The target is a DUF4936 domain-containing protein from Betaproteobacteria: MSTELSVPVSYYIYYRVRESAEREDAHATVRAMQAALAQRTGVRGRLLERYGEDVTWMEIYEDVRDPVAFEVALQEQTAAQNLEALIEPGSARHMERFTECA

The starting antibody Fv (chains H: and L:, each numbered sequentially; target residues have no prefix): VH: EVQLVQSGAEVKKPGESLKISCKGSGYITRYAKTGWVRQMPGKGLEWMGYIKLKSGYTRYSEKFKVQVTISADKSISTAYLQWSSLKASDTAMYYCARSASRRSSSYGMGVWGQGTLVTVSS VL: DIVMTQTPLSLSVTPGQPASISCRSSQSYNPAVLVYLLHWYLQKPGQSPQLLIYEASKRASGVPDRFSGSGSGTDFTLKISRVEAEDVGVYYCMQRWNGIITFGQGTKVEIK

Predicted complex (target, then binder):
């Protein structure tokens, strides 16, 4: 067991938005989830779209100091807002975790 | 500056066809939607539908779905509202409107045309 | 179908006094989301509608700070802290839901 200080984790979450989704509704849904997540965890997210492509979105949550608590909150808030309904059939909500290079 | 300029007022008889236009100026994004709103004399605003200018995709209010056709010519940034057979009850002011923001989701209908008065009478 | 109900439908206000207009959605696809899709418009006499408040509480460009919006869930309020003669017109709330746009009935504001 390590007693070292926790290393901040940055999250990069991306997915393809379902063609049938209204973009305004989808955008508002992710913003509502991010607002609830920020209220609960203090972590403010960003939402980007791929340049030149209007179907791929990325959520960014940087320098998260309590990754365990954050991931639980993220899962719960994602489910609460039914973000899975926004995802293009046959694709997924991908999560990548990064830390500062040593 | 984005502006929406609508075609001029129309006086028509029942049974005639009509096509009115809404031309946008300035930069038009691929996300641009042009919506149509009816206002009957002395009444409130009623959303009729929209068109995505680039793709031609349309969405209609259920009330108006079979009464009008919304179309566009993306090469001149123009949306159209069309009746095949006008009725006296189509007498109203018709507005077009578009989001003010380049982001498709943030600002509702922030840019409005000046309106086209359509009068249908015998 | 969603119905947007405004109250009151008509309001007569002494200049300099406050005014308050309520807007209620009969149902929202997702109440937590509606705050981002709820907007207010003012139509002055003889003019096109103009955006006044977006996303429930944010003032559009050029809108005086005497106008404020608030609310959550399905209940929203537009307030004018001190009504001026230029504020006369019909105020509409508008909701976007699942690609469908619905306006409230409008609230006519007049000066006494």
């Amino acid at each position: 067991m390590s007693t070292e200080l926790s290393v901040p984790v940055s999250y990069y979450i991306y997915y393809r938005v379902r063609e049938s989704a209204e973009r305004e509704d989808a955008h508002a849904t992710v913003r509502a989830m991010q607002a609830a997540l920020a209220q609960r965890t203090g972590v403010r997210g960003r939402l980007l779209e791929r340049y030149g492509e209007d179907v791929t979105w990325m959520e960014i949550y940087e320098d998260v100091r309590d990754p365990v608590a954050f991931e639980v909150a993220l899962q719960e808030q994602t489910a609460a807002q039914n973000l899975e309904a926004l995802i293009e059939p046959g694709s997924a909500r991908h999560m990548e975790r990064f830390t500062e290079c040593a | 500056e984005v502006q929406l300029v609508q075609s001029g007022a129309e006086v028509k008889k029942p049974g005639e066809s009509l096509k009115i236009s809404c031309k946008g100026s300035g930069y038009i994004t691929r996300y641009a939607k042009t919506g149509w709103v009816r206002q009957m004399p002395g009444k409130g605003l009623e959303w009729m539908g929209y068109i995505k200018l680039k793709s031609g995709y349309t969405r209609y209010s259920e009330k108006f779905k079979v009464q009008v056709t919304i179309s566009a010519d993306k090469s001149i940034s123009t949306a159209y509202l069309q009746w095949s057979s006008l009725k006296a009850s189509d007498t109203a002011m018709y507005y077009c409107a578009r989001s003010a923001s380049r982001r498709s989701s943030s600002y509702g209908m922030g840019v409005w045309g000046q309106g086209t008065l359509v009068t249908v009478s015998s | 179908d969603i119905v947007m109900t405004q109250t009151p439908l008509s309001l007569s206000v002494t200049p300099g006094q406050p005014a308050s207009i309520s807007c209620r959605s009969s149902q929202s696809y997702n109440p937590a989301v509606l705050v981002y899709l709820l907007h207010w418009y003012l139509q002055k006499p003889g003019q096109s509608p103009q955006l006044l408040i977006y996303e429930a509480s944010k003032r559009a460009s050029g809108v005086p700070d005497r106008f404020s919006g608030s609310g959550s869930g399905t209940d929203f309020t537009l307030k004018i802290s001190r009504v001026e003669a230029e504020d006369v017109g019909v105020y509409y709330c508008m909701q976007r839901w699942n690609g469908i746009i619905t306006f409230g009935q409008g609230t006519k504001v007049e000066i006494k």

All structures and binding outcomes here are computed, not measured.

## Variant 1

Q: What does H:Y31D/L:L37K/L:N98D do to the starting design, our first baseline?

A: It is predicted to bind worse. H:Asp31 and L:Lys37 form salt bridges with Arg23 and Asp25, respectively, but the hydrogen bonds from H:Tyr31 to Glu49 and L:Asn98 to Asp25 disappear. The binder shifts, gaining contacts with Glu19 while losing its packing on Ala28 and the H:Lys33 bridge to Glu24. These losses probably outweigh the new charge pairs.

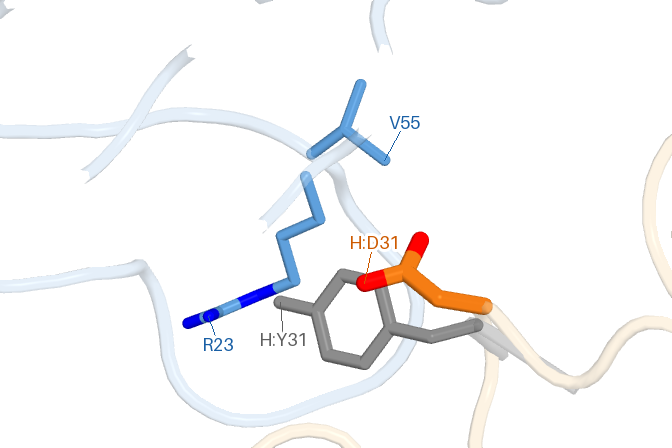
H:Y31D near Arg23 and Val55, with the old binder laid onto the new pose (old side chain gray, new orange, target blue). Only one of the repeated predictions is pictured each time, with dashes for its possible hydrogen bonds; the discussion ignores those that don't recur across predictions.

## Variant 2

Q: How does H:S106G fare?

A: Computed binding goes up, and this becomes the baseline. H:Ser106, in CDR-H3, only grazes His27, and glycine makes no lasting contact, so these contacts don't explain the gain. Glycine may let the loop settle more comfortably.

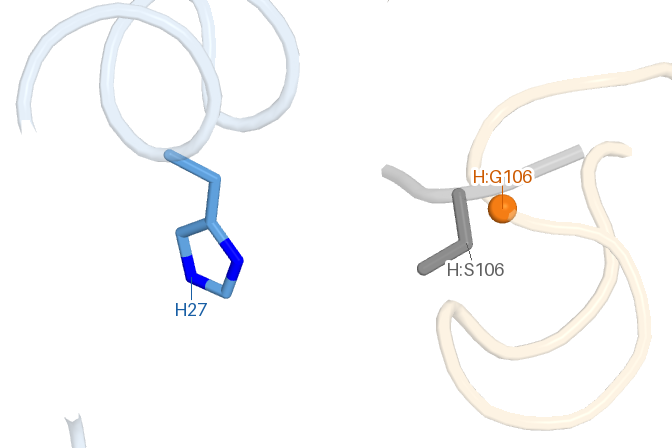
H:S106G beside the target's His27.

## Variant 3

Q: What happens with L:N98H?

A: The substitution is predicted to be deleterious. This CDR-L3 position keeps its backbone hydrogen bond to Asp25, and the heavy chain even gains contacts with Glu24 and Glu49, leaving the decline unexplained.

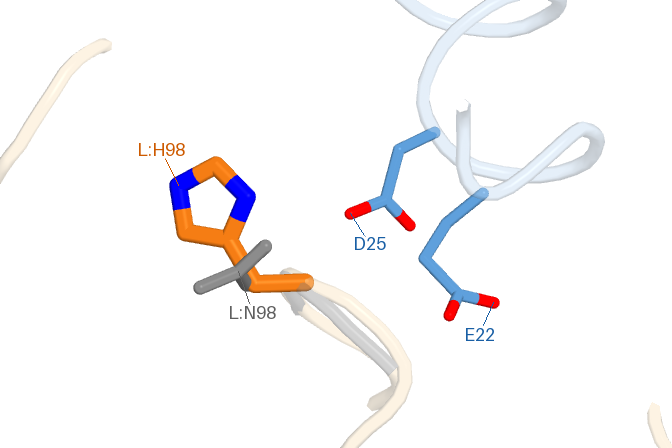
L:N98H with Glu22 and Asp25.

## Variant 4

Q: What about L:R96Y, in the same loop?

A: Computed binding goes down. Tyrosine hydrogen-bonds to Glu22 and Glu24 and rests against Glu24 and Asp25, but arginine's salt bridge to Glu24 is gone. This acidic patch seems to prefer a positive partner.

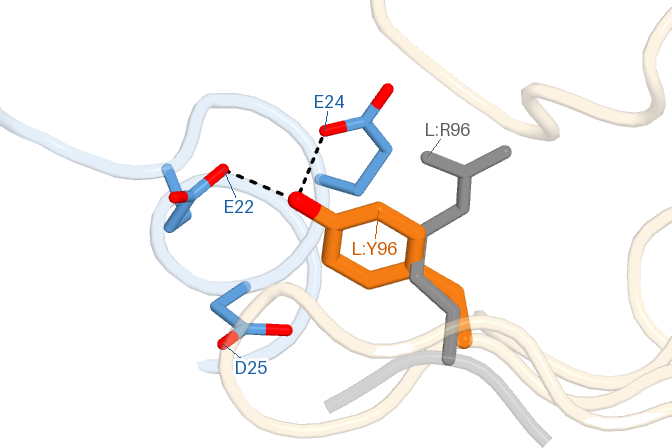
L:R96Y among Glu22, Glu24 and Asp25.

## Variant 5

Q: How does H:Y107S/L:P31D/L:Y36K compare with the baseline?

A: It is predicted to bind far worse, and no reliable complex emerges. In the baseline, H:Tyr107 lies against Glu24 and His27, L:Tyr36 covers Ala28, Arg31 and Ala32, and L:Pro31 has no stable contact. This variant alone cannot separate their effects.

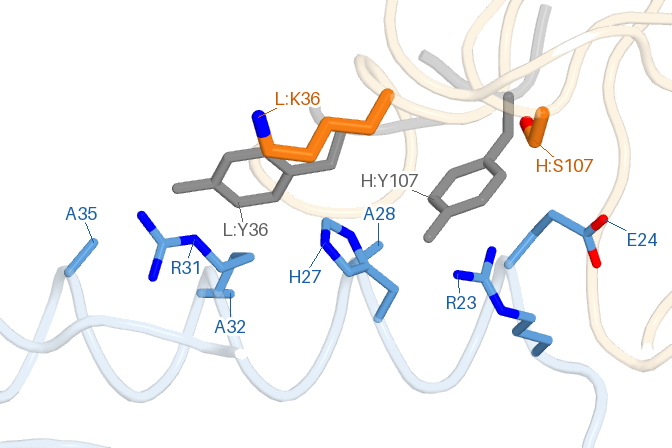
L:Y36K and H:Y107S along Glu24, His27, Ala28 and Arg31.

## Variant 6

Q: What comes of H:K33R/H:S99Y/L:L37G?

A: Computed binding drops sharply, leaving the binder's placement uncertain. H:Lys33 normally bridges Glu22 and Glu24, while L:Leu37 sits against Glu24 and Ala28. Glycine removes that packing side chain, and the larger heavy-chain residues may crowd the site, although H:Ser99 itself has no regular target partner.

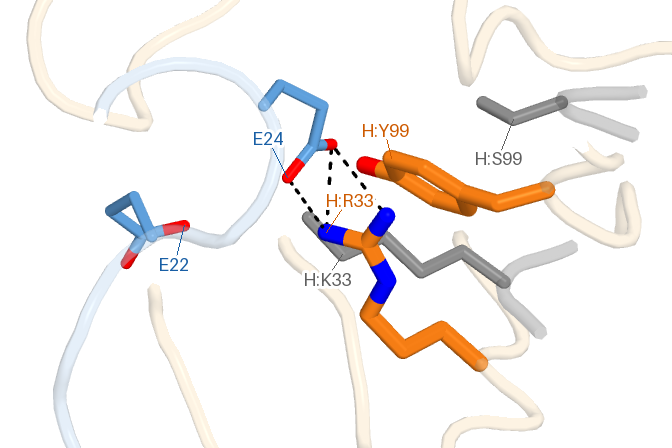
H:K33R and H:S99Y near Glu22 and Glu24.

## Variant 7

Q: And H:A100V/L:V33I/L:Y36K?

A: This variant is far inferior by the score, with no dependable pose. H:Ala100 has no lasting contact to lose, but the two CDR-L1 substitutions alter residues that lie along the target helix at Ala28, Thr29, Arg31 and Ala32. L:Y36K, shared with variant 5, is a suspect.

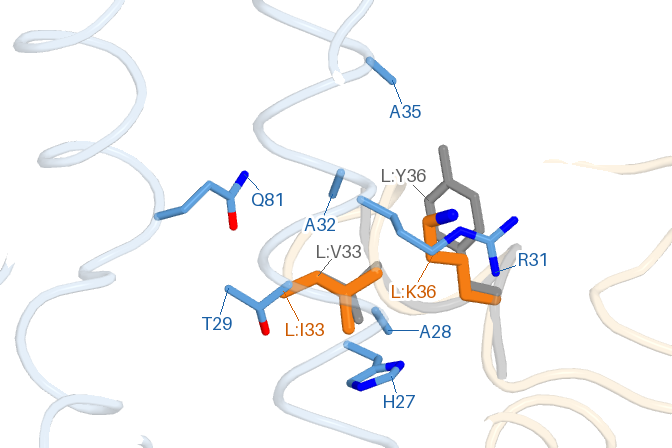
L:V33I and L:Y36K, laid onto the baseline pose, near Ala28, Thr29, Arg31 and Ala32.

## Variant 8

Q: Where does L:A32K/L:V33M/L:N98H land?

A: It is predicted to be strongly deleterious, and its docking is unresolved. In the baseline, L:Val33 meets Ala28 and Thr29, and L:Ala32 brushes the target's Ala32 and Gln81. Longer side chains may fit poorly there, adding to the cost already seen for L:N98H.

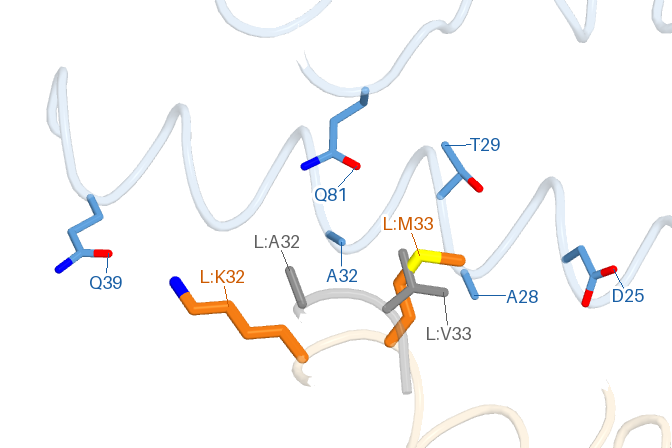
L:V33M and L:A32K near the target's Ala28, Thr29, Ala32 and Gln81.

## Variant 9

Q: What does removing a hydroxyl with H:Y107F do?

A: The variant is predicted to bind worse. Phenylalanine fails to maintain tyrosine's packing against Glu24 and His27, suggesting that the hydroxyl helps seat this CDR-H3 residue on a polar surface.

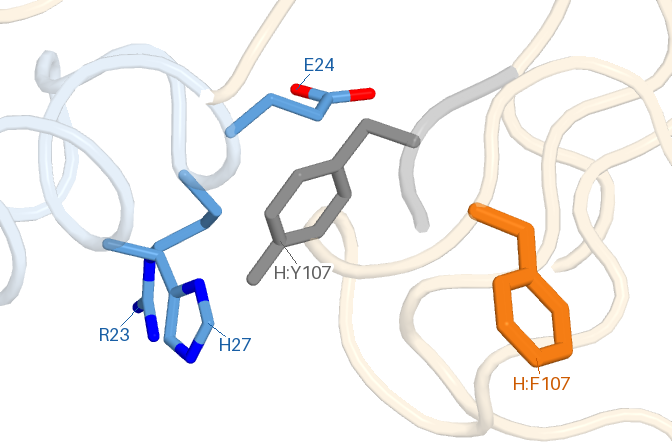
H:Y107F beside Arg23, Glu24 and His27.

## Variant 10

Q: What is the effect of H:R59G?

A: Computed binding falls. H:Arg59, in CDR-H2, forms a salt bridge with Glu22 that glycine cannot replace. As in variant 4, taking positive charge away from the acidic patch appears costly.

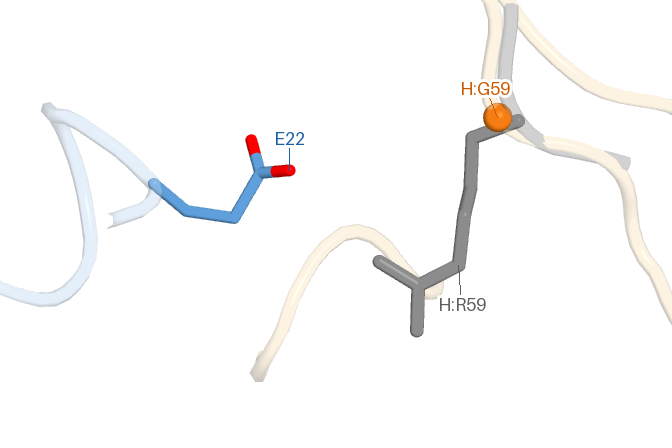
H:R59G next to Glu22.

## Variant 11

Q: How does L:N30F/L:L37F/L:N98V perform?

A: It is predicted to bind much worse and cannot be placed reliably. The substitutions disturb positions that contact Gln81 (L:Asn30), Glu24 and Ala28 (L:Leu37), and Asp25 (L:Asn98). Two new rings may be too bulky, but no single cause is isolated.

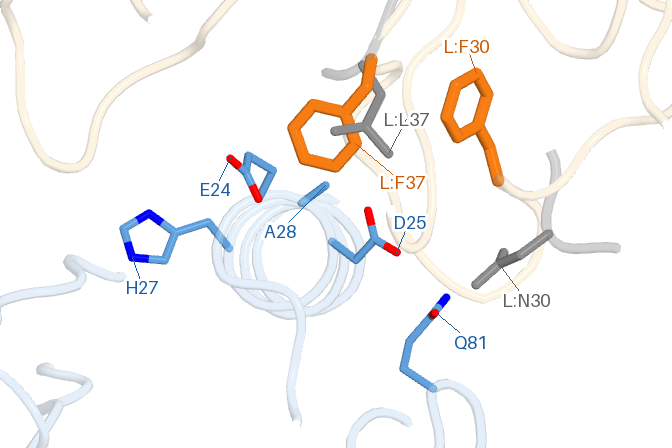
L:L37F and L:N30F, overlaid on the baseline pose, near Glu24, Ala28 and Gln81.

## Variant 12

Q: What does L:Y36K do by itself?

A: Computed binding goes down steeply, with no credible pose. Lysine replaces a broad ring lying over Ala28, Arg31 and Ala32, probably sacrificing packing while bringing positive charge toward Arg31. This substitution could be enough to account for variants 5 and 7.

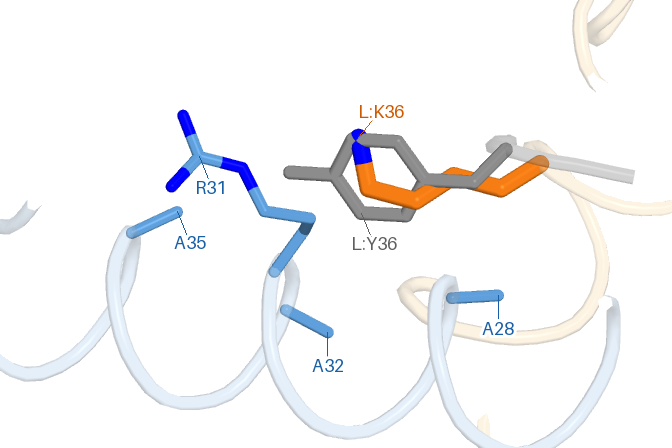
L:Y36K with Ala28, Arg31, Ala32 and Ala35.

## Variant 13

Q: What follows from H:Y31H/H:R59S/H:R102K?

A: The combination is inferior by the score. H:His31 retains packing with Arg23 and Asp54 and adds a hydrogen bond to Arg23. H:Lys102 trades contact with His27 for a salt bridge to Glu49, and sits near the like charge of Arg23 instead of Arg31. H:Ser59 loses the Glu22 bridge, a plausible cost given variant 10.

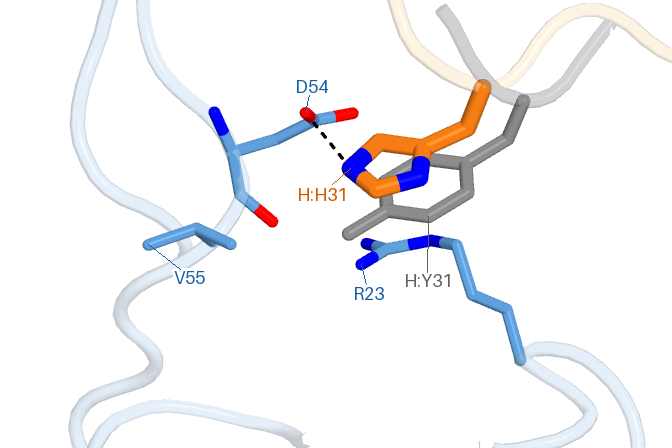
H:Y31H near Arg23, Asp54 and Val55.

## Variant 14

Q: How about H:Y107E/L:N30Q/L:A32L?

A: It is predicted to be highly deleterious, with no trustworthy arrangement of the complex. H:Glu107 could repel Glu24, which tyrosine formerly touched, while both light-chain substitutions add bulk near Gln81. Either might contribute.

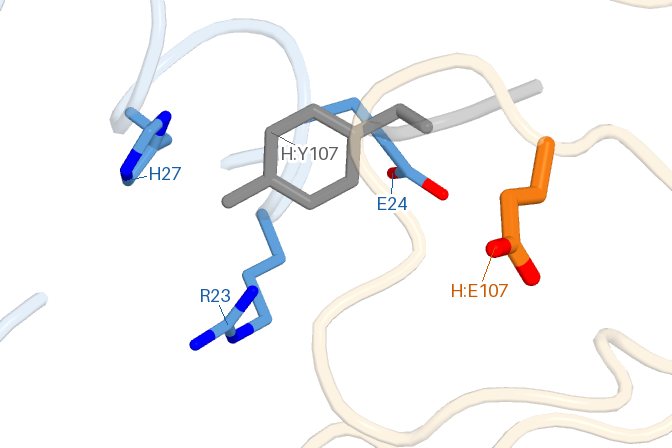
H:Y107E with Arg23, Glu24 and His27.

## Variant 15

Q: What changes with L:N30D?

A: The substitution is predicted to be neutral, and the baseline keeps asparagine. The hydrogen bond to Gln81 fades to a glancing contact, suggesting that this bond contributes little.

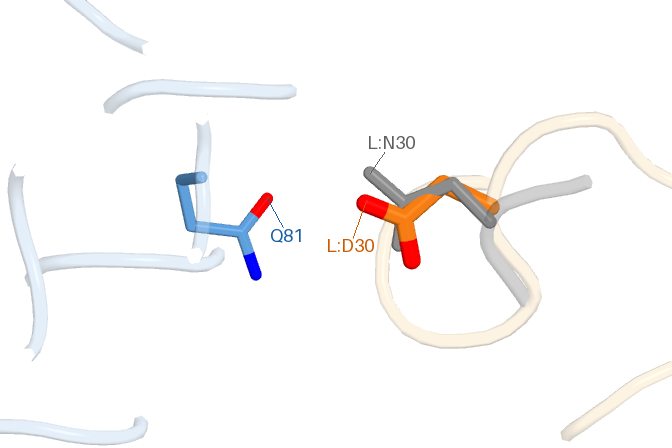
L:N30D beside Gln81.

## Variant 16

Q: How does H:S99K turn out?

A: It is predicted to bind worse. Neither serine nor lysine engages the target consistently, and elsewhere H:Lys52 gains a hydrogen bond to Glu19's backbone. The contacts offer no clear reason, though space at the base of CDR-H3 may be limited.

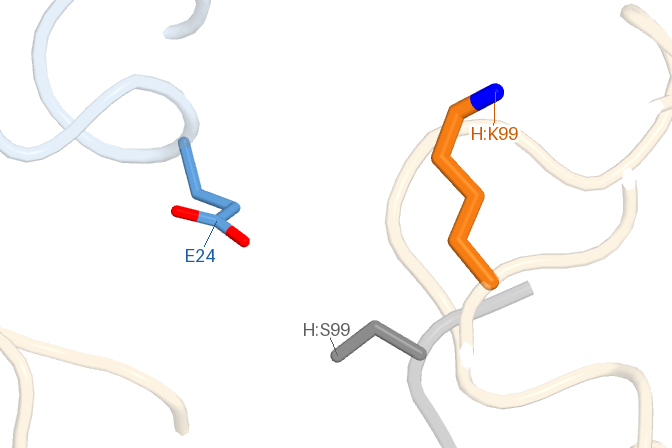
H:S99K near Glu24.

## Variant 17

Q: What results from H:Y107F/L:Y36M/L:G99H?

A: Computed binding is much lower, and the binding mode is uncertain. H:Y107F is already unfavorable alone, L:Y36M removes the ring covering the helix, and L:G99H adds a side chain where glycine skims Glu22 and Asp25. Their individual shares are unknown.

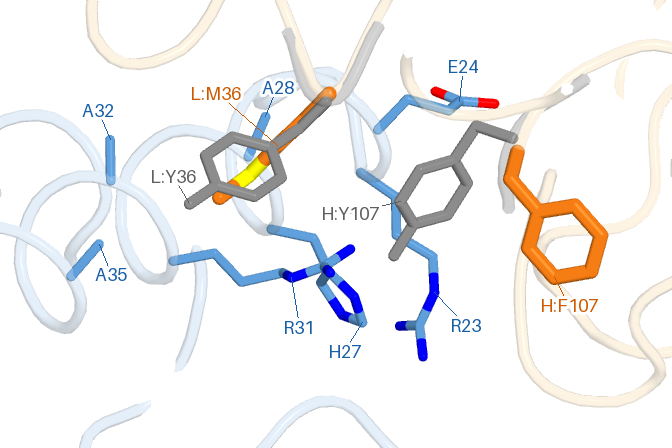
L:Y36M and H:Y107F, placed on the baseline pose, near Glu24, His27, Ala28 and Arg31.

## Variant 18

Q: How does H:Y31F/H:Y50G/H:Y107S fare?

A: It is predicted to bind better and becomes the baseline. H:Phe31 keeps Arg23 but releases Asp54, H:Gly50 loses a hydrogen bond to Glu22, and H:Ser107 keeps Glu24 but releases His27. Elsewhere, H:Tyr27 gains a hydrogen bond to Glu53. With so much lost, contacts explain the gain poorly. Smaller side chains may ease the fit, but no one substitution can take the credit.

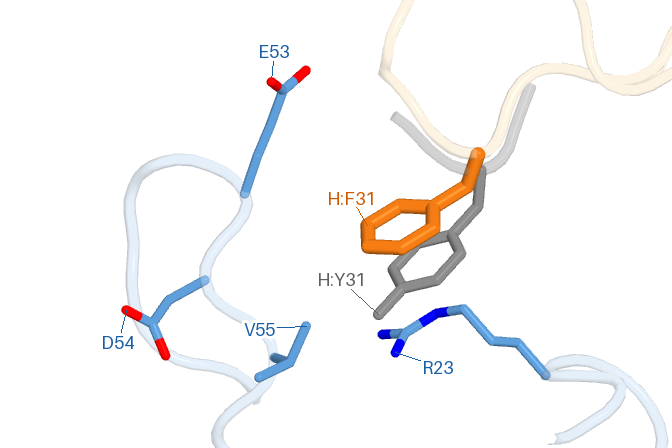
H:Y31F with Arg23, Glu53, Asp54 and Val55.

## What this target wants

The best design carries H:Y31F/H:Y50G/H:S106G/H:Y107S and an unchanged light chain. It is predicted to bind far better than the start, with moderate confidence in the modelled interface.

Its sequence: VH: EVQLVQSGAEVKKPGESLKISCKGSGYITRFAKTGWVRQMPGKGLEWMGGIKLKSGYTRYSEKFKVQVTISADKSISTAYLQWSSLKASDTAMYYCARSASRRSSGSGMGVWGQGTLVTVSS VL: DIVMTQTPLSLSVTPGQPASISCRSSQSYNPAVLVYLLHWYLQKPGQSPQLLIYEASKRASGVPDRFSGSGSGTDFTLKISRVEAEDVGVYYCMQRWNGIITFGQGTKVEIK

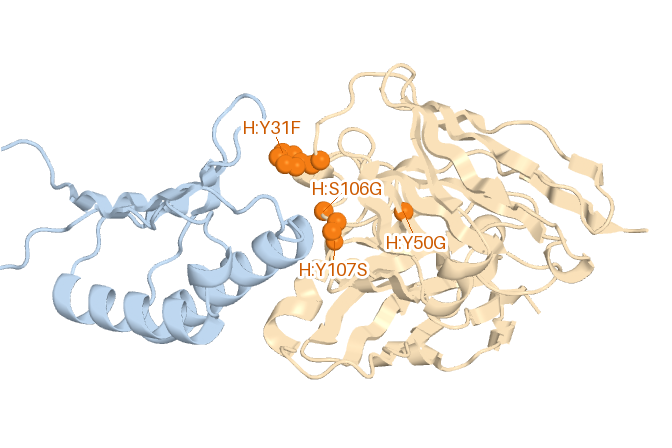
The final complex, with the target pale blue, the binder pale orange and the side chains that differ from the start as orange spheres.

The predictions favor positive side chains facing the acidic Glu22, Glu24 and Asp25 patch. Single substitutions support keeping H:Arg59 and L:Arg96, while the case for H:Lys33 rests mainly on its salt bridges. Along the target helix, they favor the aromatic L:Tyr36 over Ala28, Arg31 and Ala32, flanked by the hydrophobic L:Val33 and L:Leu37, neither of which is tested alone. Asparagine is preferred to histidine at L:98, whereas L:30 accepts asparagine or aspartate.

In the heavy chain, the predictions favor glycine at H:106, plus H:Phe31, H:Gly50 and H:Ser107 as a set. They argue against lysine at L:36 or H:99, phenylalanine at H:107, and giving up the salt bridges to Glu22 and Glu24, even in exchange for new hydrogen bonds.